The binder covers a face of ParE, the toxin of a Bacillota parDE type II toxin-antitoxin system, formed by the N-terminal strand and the helices that follow it. This surface combines exposed backbone, hydrophobic side chains and charges of both signs. The binder is an antibody Fv.

Target sequence: MRIEISRQAEKDLAKIEMPIRKRIIKELLDLENSLAGKDIKKLKGEIDRWRLRVGDYHIIMTIDQDKVIILVLHIGHRREIYR

Starting design: VH: QVQLVQSGAEVKKPGSSVKVSCKASGGTLYNYEVGWVRQAPGQGLEWVGSVTPKFGSPNYARKFQGRVTITADKSSNIAYMELTSLRFEDTAVYYCARAKEDEDDDDGTGELFVMGVWGQGTTVTVSS VL: QSALTQPPSASGSPGQSVTISCTGTYNGDVFLQRVSWYQQHAGKVPKLMIFESDERPSGVPDRFSGSKSGNTASLTVSGLQAEDEADYYCSSLDYAEMILVFGGGTKLTVL

The two are predicted to dock like this:
């Protein structure tokens, strides 16, 4: 899978402190190799929306199986990210 | 059209410090990222760090953390880079650059990490 | 070593096309997402030629084009002219450090 980072997700990453940001980036890099063992859940009520969890942070993304692309839409603290 | 003019060449001894200024005319620095890039003789481009004057929080390449301070005067349209504890390998041309304007950017901050306008460069020579 | 790998040199004859590659290597958590290209003539300041991987700033000729596929970006110079002889640097963001990274540069020679 290839990881694409949206402009909004880029802005979100800039606001996250470096230790957590580095951990999130490492988890995203690992997704390019495999989705196995990752805390990924399909979001109810949304078309093609998935959540990866890293600590207290949620990464909201789309997964296009045909193009083999994961698009990261938003990254934020789990209490603040939805909607 | 914005133009960036940097302070003049400097010759410094090892262990000393240098502060390079970057003044904009014909446009503002206030809401745009101002980056600093160096180039040692015969070498490629190397990012030092940046600041957006409006936000005031600089970001530094790890190699320079602890030795570099990047600042901007919000009212004077001048950005600065200060590098301390100079070594021979710090000999380089130091460029300031401002983010390219983004025509579709509603918040007016330009294209982050896209250096659209460059200063003329400031040669810093570290020699004993 | 740069996290962005470029060939050290490239060459072509006048009127031909030359493509310069830029490949991301993950040694600092760099994703190759939005790539810029800078041209630098000897003794001169860098000039932005491409941003957003494939966009040209105003005033850059359309014979300069960029593309990205996976973890490799390309700069293509078509209709090669003598004045295109310069060093070319790609750049991209290191998302872990939130700093700009440059490739090592490619010296383009016009034969």
């Amino acid at each position: 899978m290839r990881i694409e980072i949206s402009r909004q997700a880029e802005k979100d990453l800039a606001k996250i402190e470096m230790p957590i940001r580095k951990r999130i980036i490492k988890e995203l890099l690992d997704l390019e190799n495999s989705l196995a063992g990752k805390d990924i859940k399909k979001l109810k009520g949304e078309i093609d929306r998935w959540r990866l969890r890293v600590g207290d942070y949620h990464i909201i993304m789309t997964i296009d199986q045909d193009k083999v692309i994961i698009l990261v839409l938003h990254i934020g603290h789990r209490r603040e990210i939805y909607r | 059209q914005v133009q960036l003019v940097q302070s003049g060449a400097e010759v410094k001894k090892p262990g000393s410090s240098v502060k390079v200024s970057c003044k904009a005319s014909g446009g503002t620095l206030y809401n745009y990222e101002v980056g600093w890039v160096r180039q040692a003789p015969g070498q490629g481009l190397e990012w030092v760090g940046s600041v957006t004057p409006k936000f005031g929080s600089p970001n530094y390449a790890r190699k320079f953390q602890g030795r570099v301070t990047i600042t901007a005067d919000k009212s004077s349209n001048i950005a600065y880079m200060e590098l301390t504890s100079l070594r021979f390998e710090d000999t380089a041309v130091y460029y300031c650059a401002r983010a390219k304007e983004d025509e579709d950017d509603d918040d007016g901050t330009g294209e982050l990490f896209v250096m659209g306008v460059w200063g003329q460069g400031t040669t810093v020579t570290v020699s004993s | 070593q740069s996290a962005l790998t470029q060939p050290p040199s490239a060459s072509g004859s006048p009127g031909q096309s030359v493509t310069i590659s830029c490949t991301g290597t993950y040694n600092g958590d760099v994703f190759l997402q939005r790539v810029s290209w800078y041209q630098q003539h000897a003794g001169k300041v860098p000039k932005l030629m491409i941003f957003e991987s494939d966009e040209r700033p105003s005033g850059v000729p359309d014979r300069f084009s960029g593309s990205k596929s996976g973890n490799t970006a390309s700069l293509t110079v078509s209709g090669l002219q003598a004045e295109d002889e310069a060093d070319y640097y790609c750049s991209s963001l290191d998302y872990a450090e939130m700093i700009l990274v440059f490739g090592g540069g490619t010296k383009l020679t016009v034969l």

Numbering is sequential along each chain rather than by an antibody scheme. Binder residues are marked VH or VL, and unmarked residues belong to the target. All structures, and the effect of every mutation, come from computation rather than measurement.

At the start, VL CDR-L1 lies against the strand and nearby hydrophobic residues, VL CDR-L3 meets the helices, and acidic residues from both chains gather around R7. Each design is made from, and compared with, the best one so far, called the parent.

## Design 1: VH F55->A

This mutation removes an aromatic ring from CDR-H2, where VH F55 has no steady contact with the target. When it is introduced, the predicted complex is about as tight as before. Alanine makes no contact either, so the ring probably contributes little here. The parent stays.

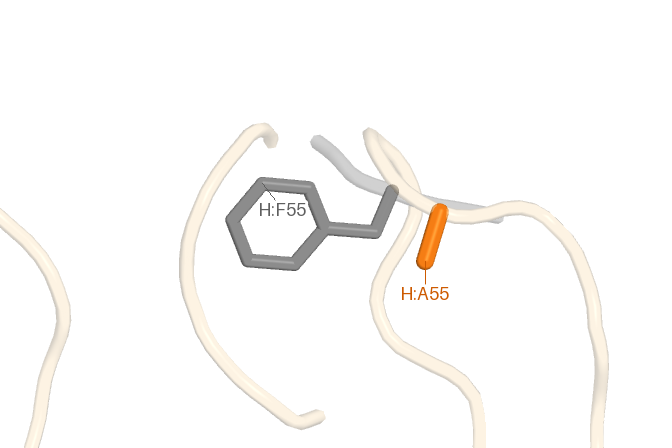
VH F55->A, with no target residue near enough to draw; close-ups show the old side chain in gray, the new one in orange and target residues in blue. The close-ups each come from a single predicted structure, whose polar contacts are dashed; the text counts only contacts that most of the models share.

## Design 2: VH G108->D

VH G108, in CDR-H3, has no lasting hold on the target. For the aspartate variant, we'd expect binding on par with the parent's. The added charge finds no partner, and the loss of packing between VL D29 and the target's L29 has no evident cost. The mutation is not kept.

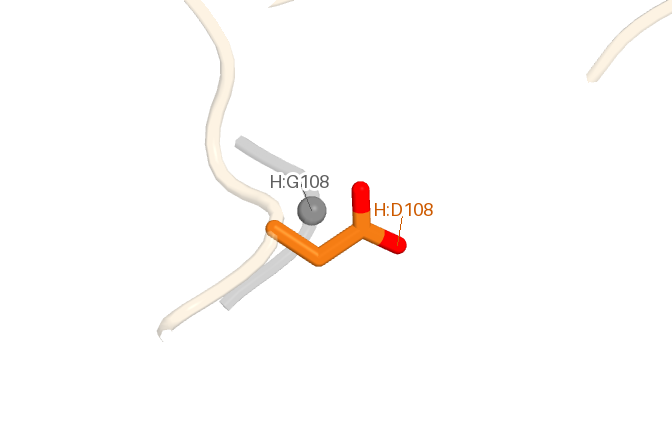
VH G108->D, with no target residue close enough to show.

## Design 3: VL A96->V

VL A96, in CDR-L3, packs against K22 and I25 and hydrogen-bonds to R21 through its backbone. With valine here, the modelled grip on the target tightens.

Valine keeps the same partners, and its extra methyl groups may fit more closely against I25 and the aliphatic stem of K22. Elsewhere, VH R62 is no longer near the like-charged K22, although VL K68 now approaches R2 and VL Y95 leaves L13. This design becomes the parent.

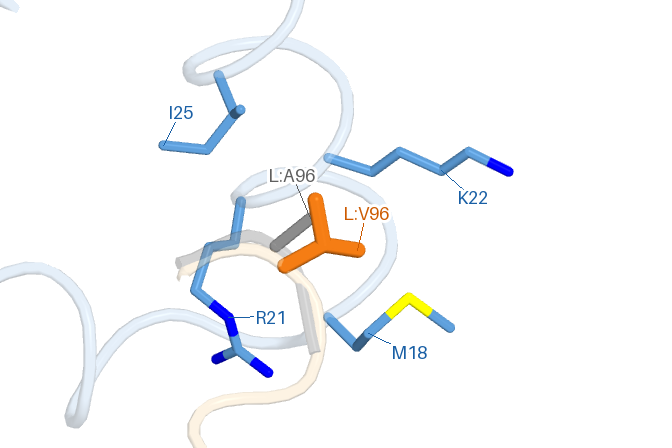
VL A96->V beside the target's M18, R21, K22 and I25.

## Design 4: VL L93->K

VL L93, also in CDR-L3, rests against E10. Modelled with the target, the lysine variant is seemingly a far weaker binder.

Lysine still packs on E10 and adds a salt bridge to it, while VL Y95 regains L13 and VL Q33 loses its packing on I5. The contacts do not readily explain so large a drop. E10 already pairs with VL R34, so another positive charge may be costly to accommodate. Leucine stays.

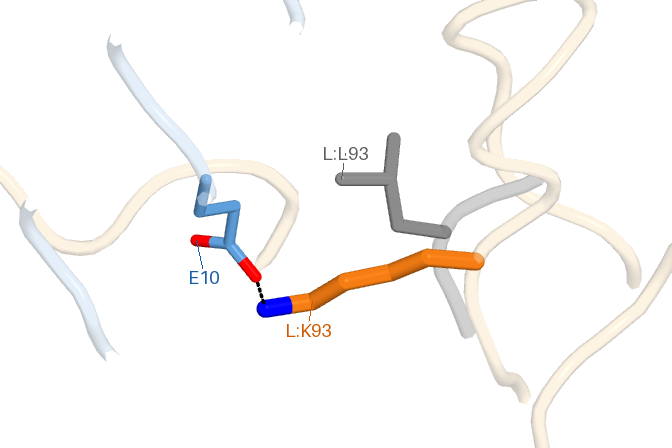
VL L93->K next to the target's E10.

## Design 5: VL L93->Y

The same leucine against E10 now becomes an aromatic residue. In the presence of tyrosine, predicted binding is greatly diminished.

Tyrosine has no steady target contact, and new packing of VL R34 on E10 and VL Y95 on L13 does not compensate. Together with the lysine result, this suggests a site suited to a compact nonpolar side chain. The parent is unchanged.

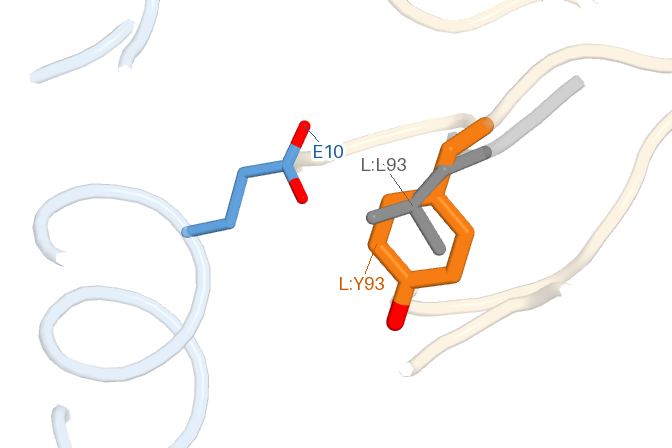
VL L93->Y with the target's E10.

## Design 6: VL R34->V

VL R34, in CDR-L1, hydrogen-bonds to the I5 backbone, packs along R7 and forms a salt bridge with E10. When valine is introduced, the computed complex is much weaker.

Valine only grazes E10, and packing is also lost between VL F31 and L28 and between VL Q33 and I5. Arginine's length and charged, hydrogen-bonding tip probably let it tie the strand and helix to one loop, which a short hydrocarbon cannot do. Arginine is retained.

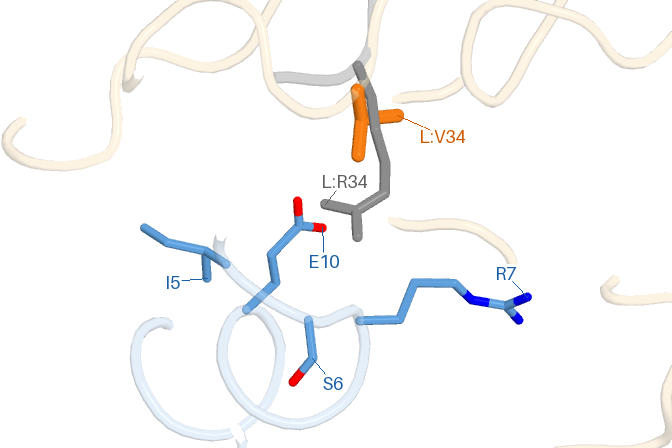
VL R34->V among the target's I5, S6, R7 and E10.

## Design 7: VL Y95->T

VL Y95, in CDR-L3, packs against I5, E10 and I25, hydrogen-bonds to E10, and uses its backbone to bond to R21. For the threonine variant, we'd expect binding far weaker than the parent's.

The prediction no longer settles on a reliable arrangement, so new contacts cannot be assigned. Threonine has a hydroxyl but presumably lacks the reach and bulk to span this site. Tyrosine stays.

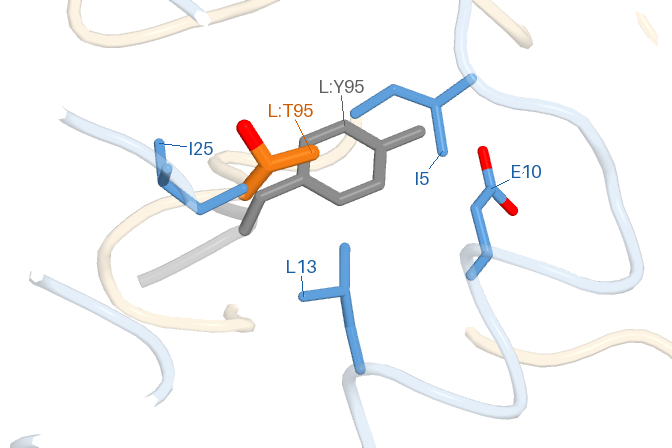
VL Y95->T with the target's I5, E10, L13 and I25.

## Design 8: VL F31->L

VL F31, in CDR-L1, lies on a hydrophobic patch made of I5, I25, L28 and L29. With leucine, the predicted grip neither tightens nor loosens appreciably. Leucine misses L28 but covers the rest, suggesting that the patch needs nonpolar cover more than an aromatic ring. The parent keeps phenylalanine.

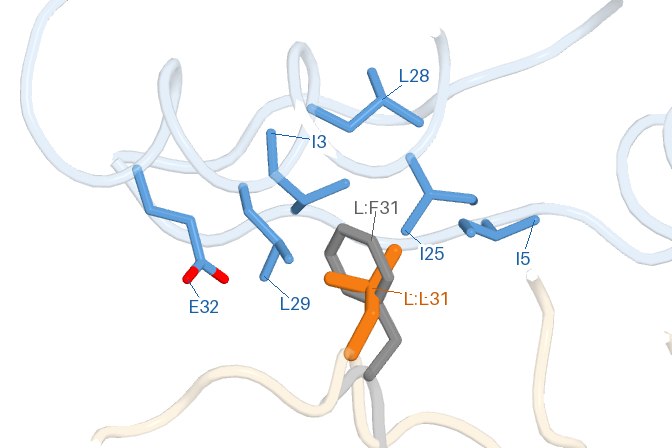
VL F31->L facing the target's I3, I5, I25, L28, L29 and E32.

## Design 9: VH L112->I

VH L112, in CDR-H3, leans on K11. Modelled in the complex, the isoleucine variant seems about as good a binder as the parent. Isoleucine does not maintain the contact, so packing on K11 is probably worth little. The mutation is set aside.

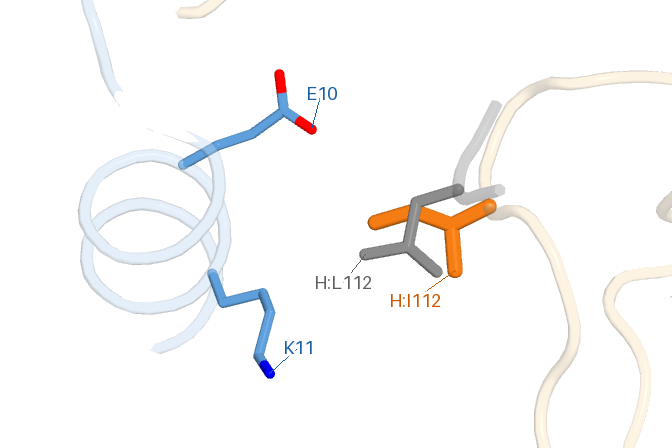
VH L112->I near the target's E10 and K11.

## Design 10: VL D29->S

In the parent, VL D29 of CDR-L1 just brushes I25. In the presence of serine, predicted binding is enhanced.

Serine makes only glancing contact with the target's L29, and VL F31 loses L28, so the contacts do not account for the gain. Removing a carboxylate from the rim of a hydrophobic patch may lower the cost of shedding water. VL D29->S joins VL A96->V in the new parent.

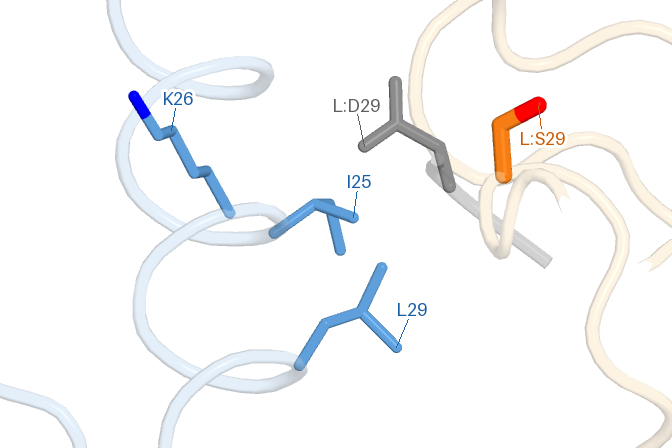
VL D29->S beside the target's I25, K26 and L29.

## Design 11: VH T109->D

VH T109, in CDR-H3, makes only marginal contact with K11. When aspartate is introduced, the modelled complex is essentially no different in strength. Despite the opposite charges, no steady pairing with K11 forms, perhaps because the side chains remain in solvent. The parent stands.

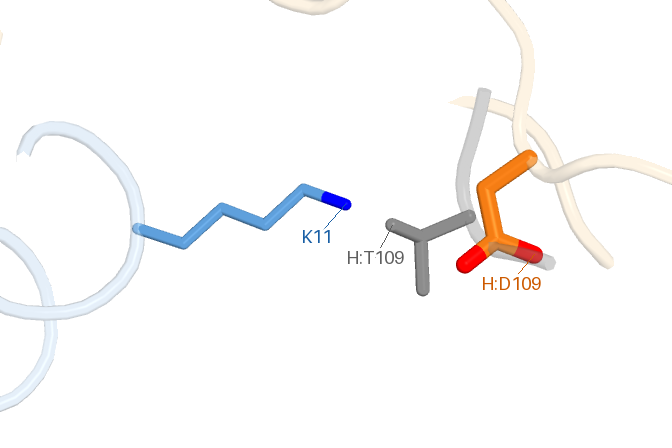
VH T109->D near the target's K11.

## Design 12: VH S57->D

VH S57, in CDR-H2, does not engage the target consistently. For the aspartate variant, we'd expect binding much like the parent's. Aspartate also stays clear of the target, probably too far away for its charge to matter. Serine remains.

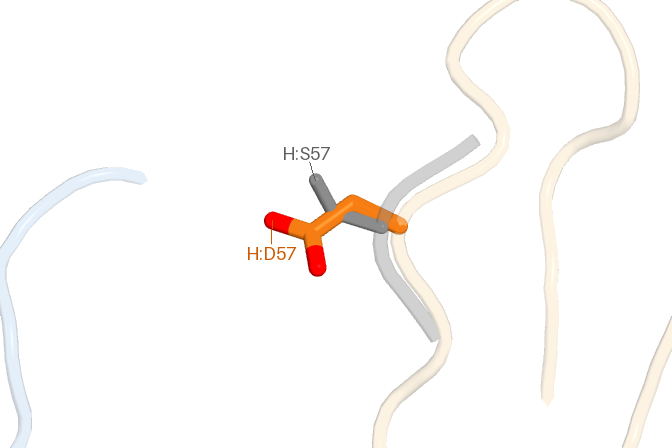
VH S57->D, with no target residue within drawing range.

## Design 13: VL Q33->L

VL Q33, in CDR-L1, packs on E4 and I5 and hydrogen-bonds to the backbone of I3 and I5. With leucine in its place, the computed grip loosens sharply.

The packing survives but the hydrogen bonds disappear, and VL R34 now sits close to the like-charged R7. Leucine probably covers the strand's polar backbone without replacing the water it displaces. Glutamine is kept.

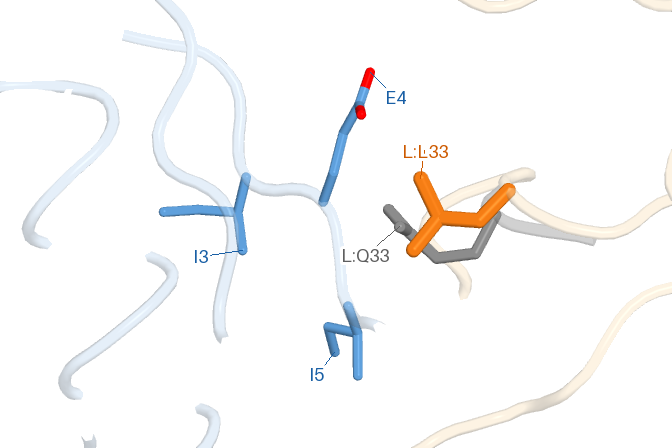
VL Q33->L against the target's I3, E4 and I5.

## Design 14: VL Q33->N

Here the glutamine that bonds to the I3 and I5 backbone is shortened by a methylene, keeping its amide. Modelled with the target, this variant is seemingly a weaker binder, though the drop is smaller than with leucine.

Asparagine still packs on E4 and I5 and bonds to the I5 backbone, but no longer to I3. VL V96 picks up M18. The amide appears useful, with glutamine's length needed to make full use of it. The parent is retained.

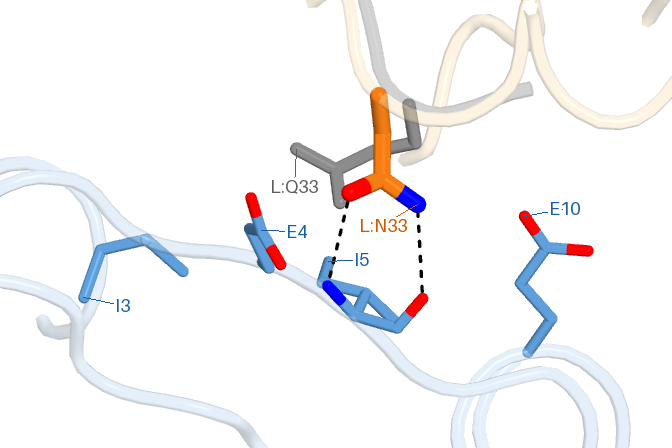
VL Q33->N with the target's I3, E4, I5 and E10.

## Design 15: VL V30->I

VL V30, in CDR-L1, has no steady contact with the target. In the presence of isoleucine, binding is predicted to be enhanced.

Isoleucine packs against I3, I5, I25 and L29. That is a big change for one added carbon, so the loop probably shifts to seat this side chain in the hydrophobic patch between strand and helix. The mutation is carried forward into a new parent.

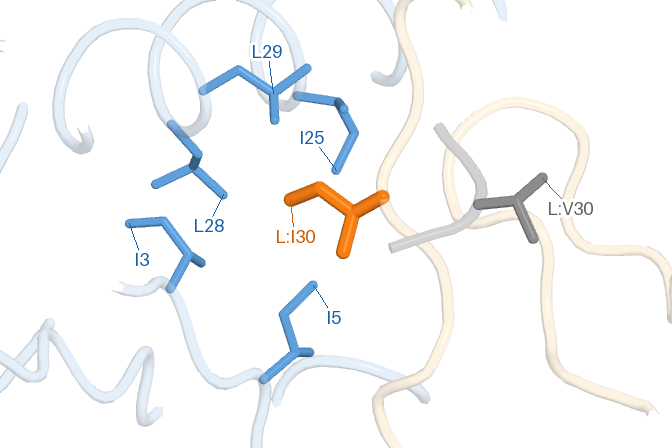
VL V30->I with the target's I3, I5, I25, L28 and L29, the old binder being laid onto the new pose.

## Design 16: VL Y95->A

In this parent, VL Y95 still packs on I5, E10 and I25, with a hydrogen bond to E10 and a backbone bond to R21. When alanine is introduced, the predicted complex is far weaker.

As with threonine, no dependable binding geometry emerges. Both results suggest that the large phenolic side chain anchors the interface, though they do not separate the ring's role from the hydroxyl's. Tyrosine remains.

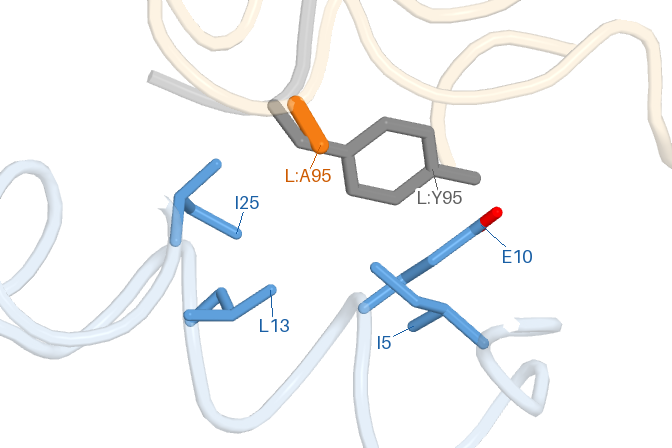
VL Y95->A among the target's I5, E10, L13 and I25.

## Design 17: VH E111->W

VH E111, in CDR-H3, forms a salt bridge with R7. For the tryptophan variant, we'd expect binding weaker than the parent's.

Tryptophan packs on R7, the VH G110 backbone bonds to R7, and VH F55 reaches K15. However, VL E52 also loses its salt bridge to R7. This arginine seems better served by acidic partners than by aromatic packing. Glutamate stays.

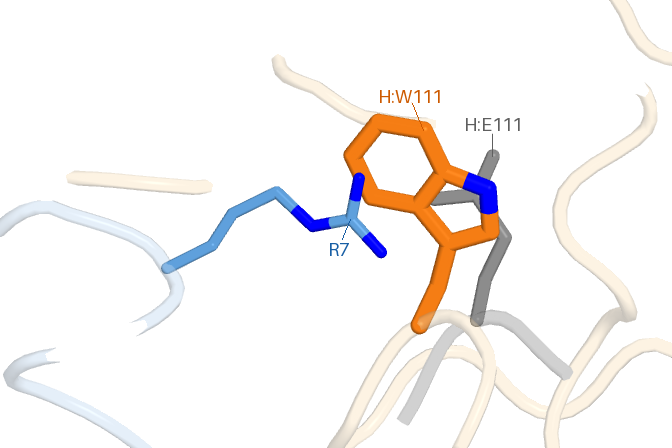
VH E111->W beside the target's R7.

## Design 18: VL Q33->Y

Tyrosine replaces the glutamine that packs on E4 and I5 and bonds to the I3 and I5 backbone. The modelled grip on the target loosens greatly.

Tyrosine keeps the packing but makes no backbone bonds, and VL R34 loses its own bond to I5. Across leucine, asparagine and tyrosine, the largest predicted losses come where position 33 stops bonding to the strand altogether. The mutation is not kept.

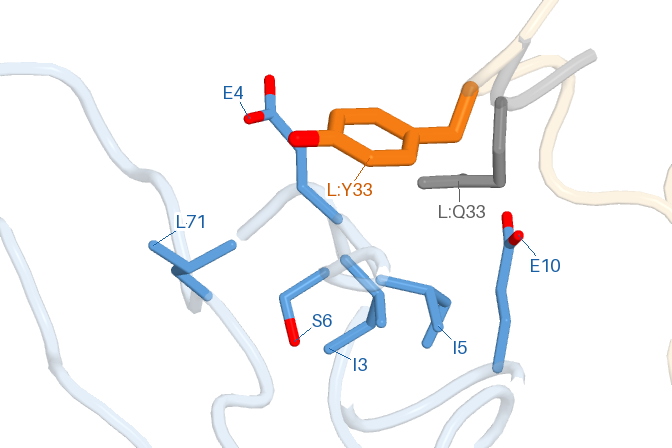
VL Q33->Y with the target's I3, E4, I5, S6, E10 and L71.

## The resulting design

The best design is design 15, which carries VL D29->S + V30->I + A96->V and is predicted, with a confidently modelled interface, to bind far better than the start.

Final sequence: VH: QVQLVQSGAEVKKPGSSVKVSCKASGGTLYNYEVGWVRQAPGQGLEWVGSVTPKFGSPNYARKFQGRVTITADKSSNIAYMELTSLRFEDTAVYYCARAKEDEDDDDGTGELFVMGVWGQGTTVTVSS VL: QSALTQPPSASGSPGQSVTISCTGTYNGSIFLQRVSWYQQHAGKVPKLMIFESDERPSGVPDRFSGSKSGNTASLTVSGLQAEDEADYYCSSLDYVEMILVFGGGTKLTVL

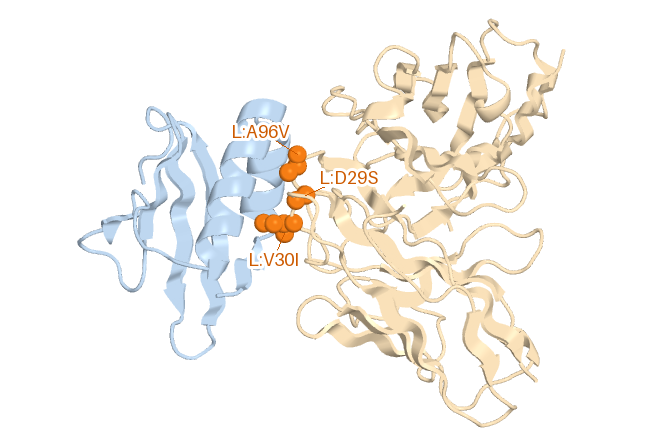
The whole final complex, with the target in pale blue, the binder in pale orange and side chains that differ from the start as orange spheres.

## What this target wants

The predictions favor an interface carried mainly by VL. Along the strand, they favor glutamine at VL 33 to bond to the I3 and I5 backbone, and arginine at VL 34 to link I5 with E10. Around E10, they favor tyrosine at VL 95, reaching across to I5 and I25, and leucine at VL 93.

The hydrophobic surface appears to reward modest additions of branched aliphatic bulk: isoleucine at VL 30 against I3, I5, I25 and L29, and valine at VL 96 against K22 and I25. Serine is preferred to aspartate at neighbouring VL 29. VL 31 tolerated leucine in an earlier parent and is not among the final model's steady contacts. R7 is best met by acidic residues, supplied by VH D102, VH E111 and VL E52, though only VH E111 was mutated.

The predictions argue against shrinking VL R34 or Y95, altering the amide or length of VL Q33, putting lysine or tyrosine at VL 93, and trading the VH E111 charge for an aromatic ring. Adding acidic residues at VH positions with little target contact brings no predicted gain.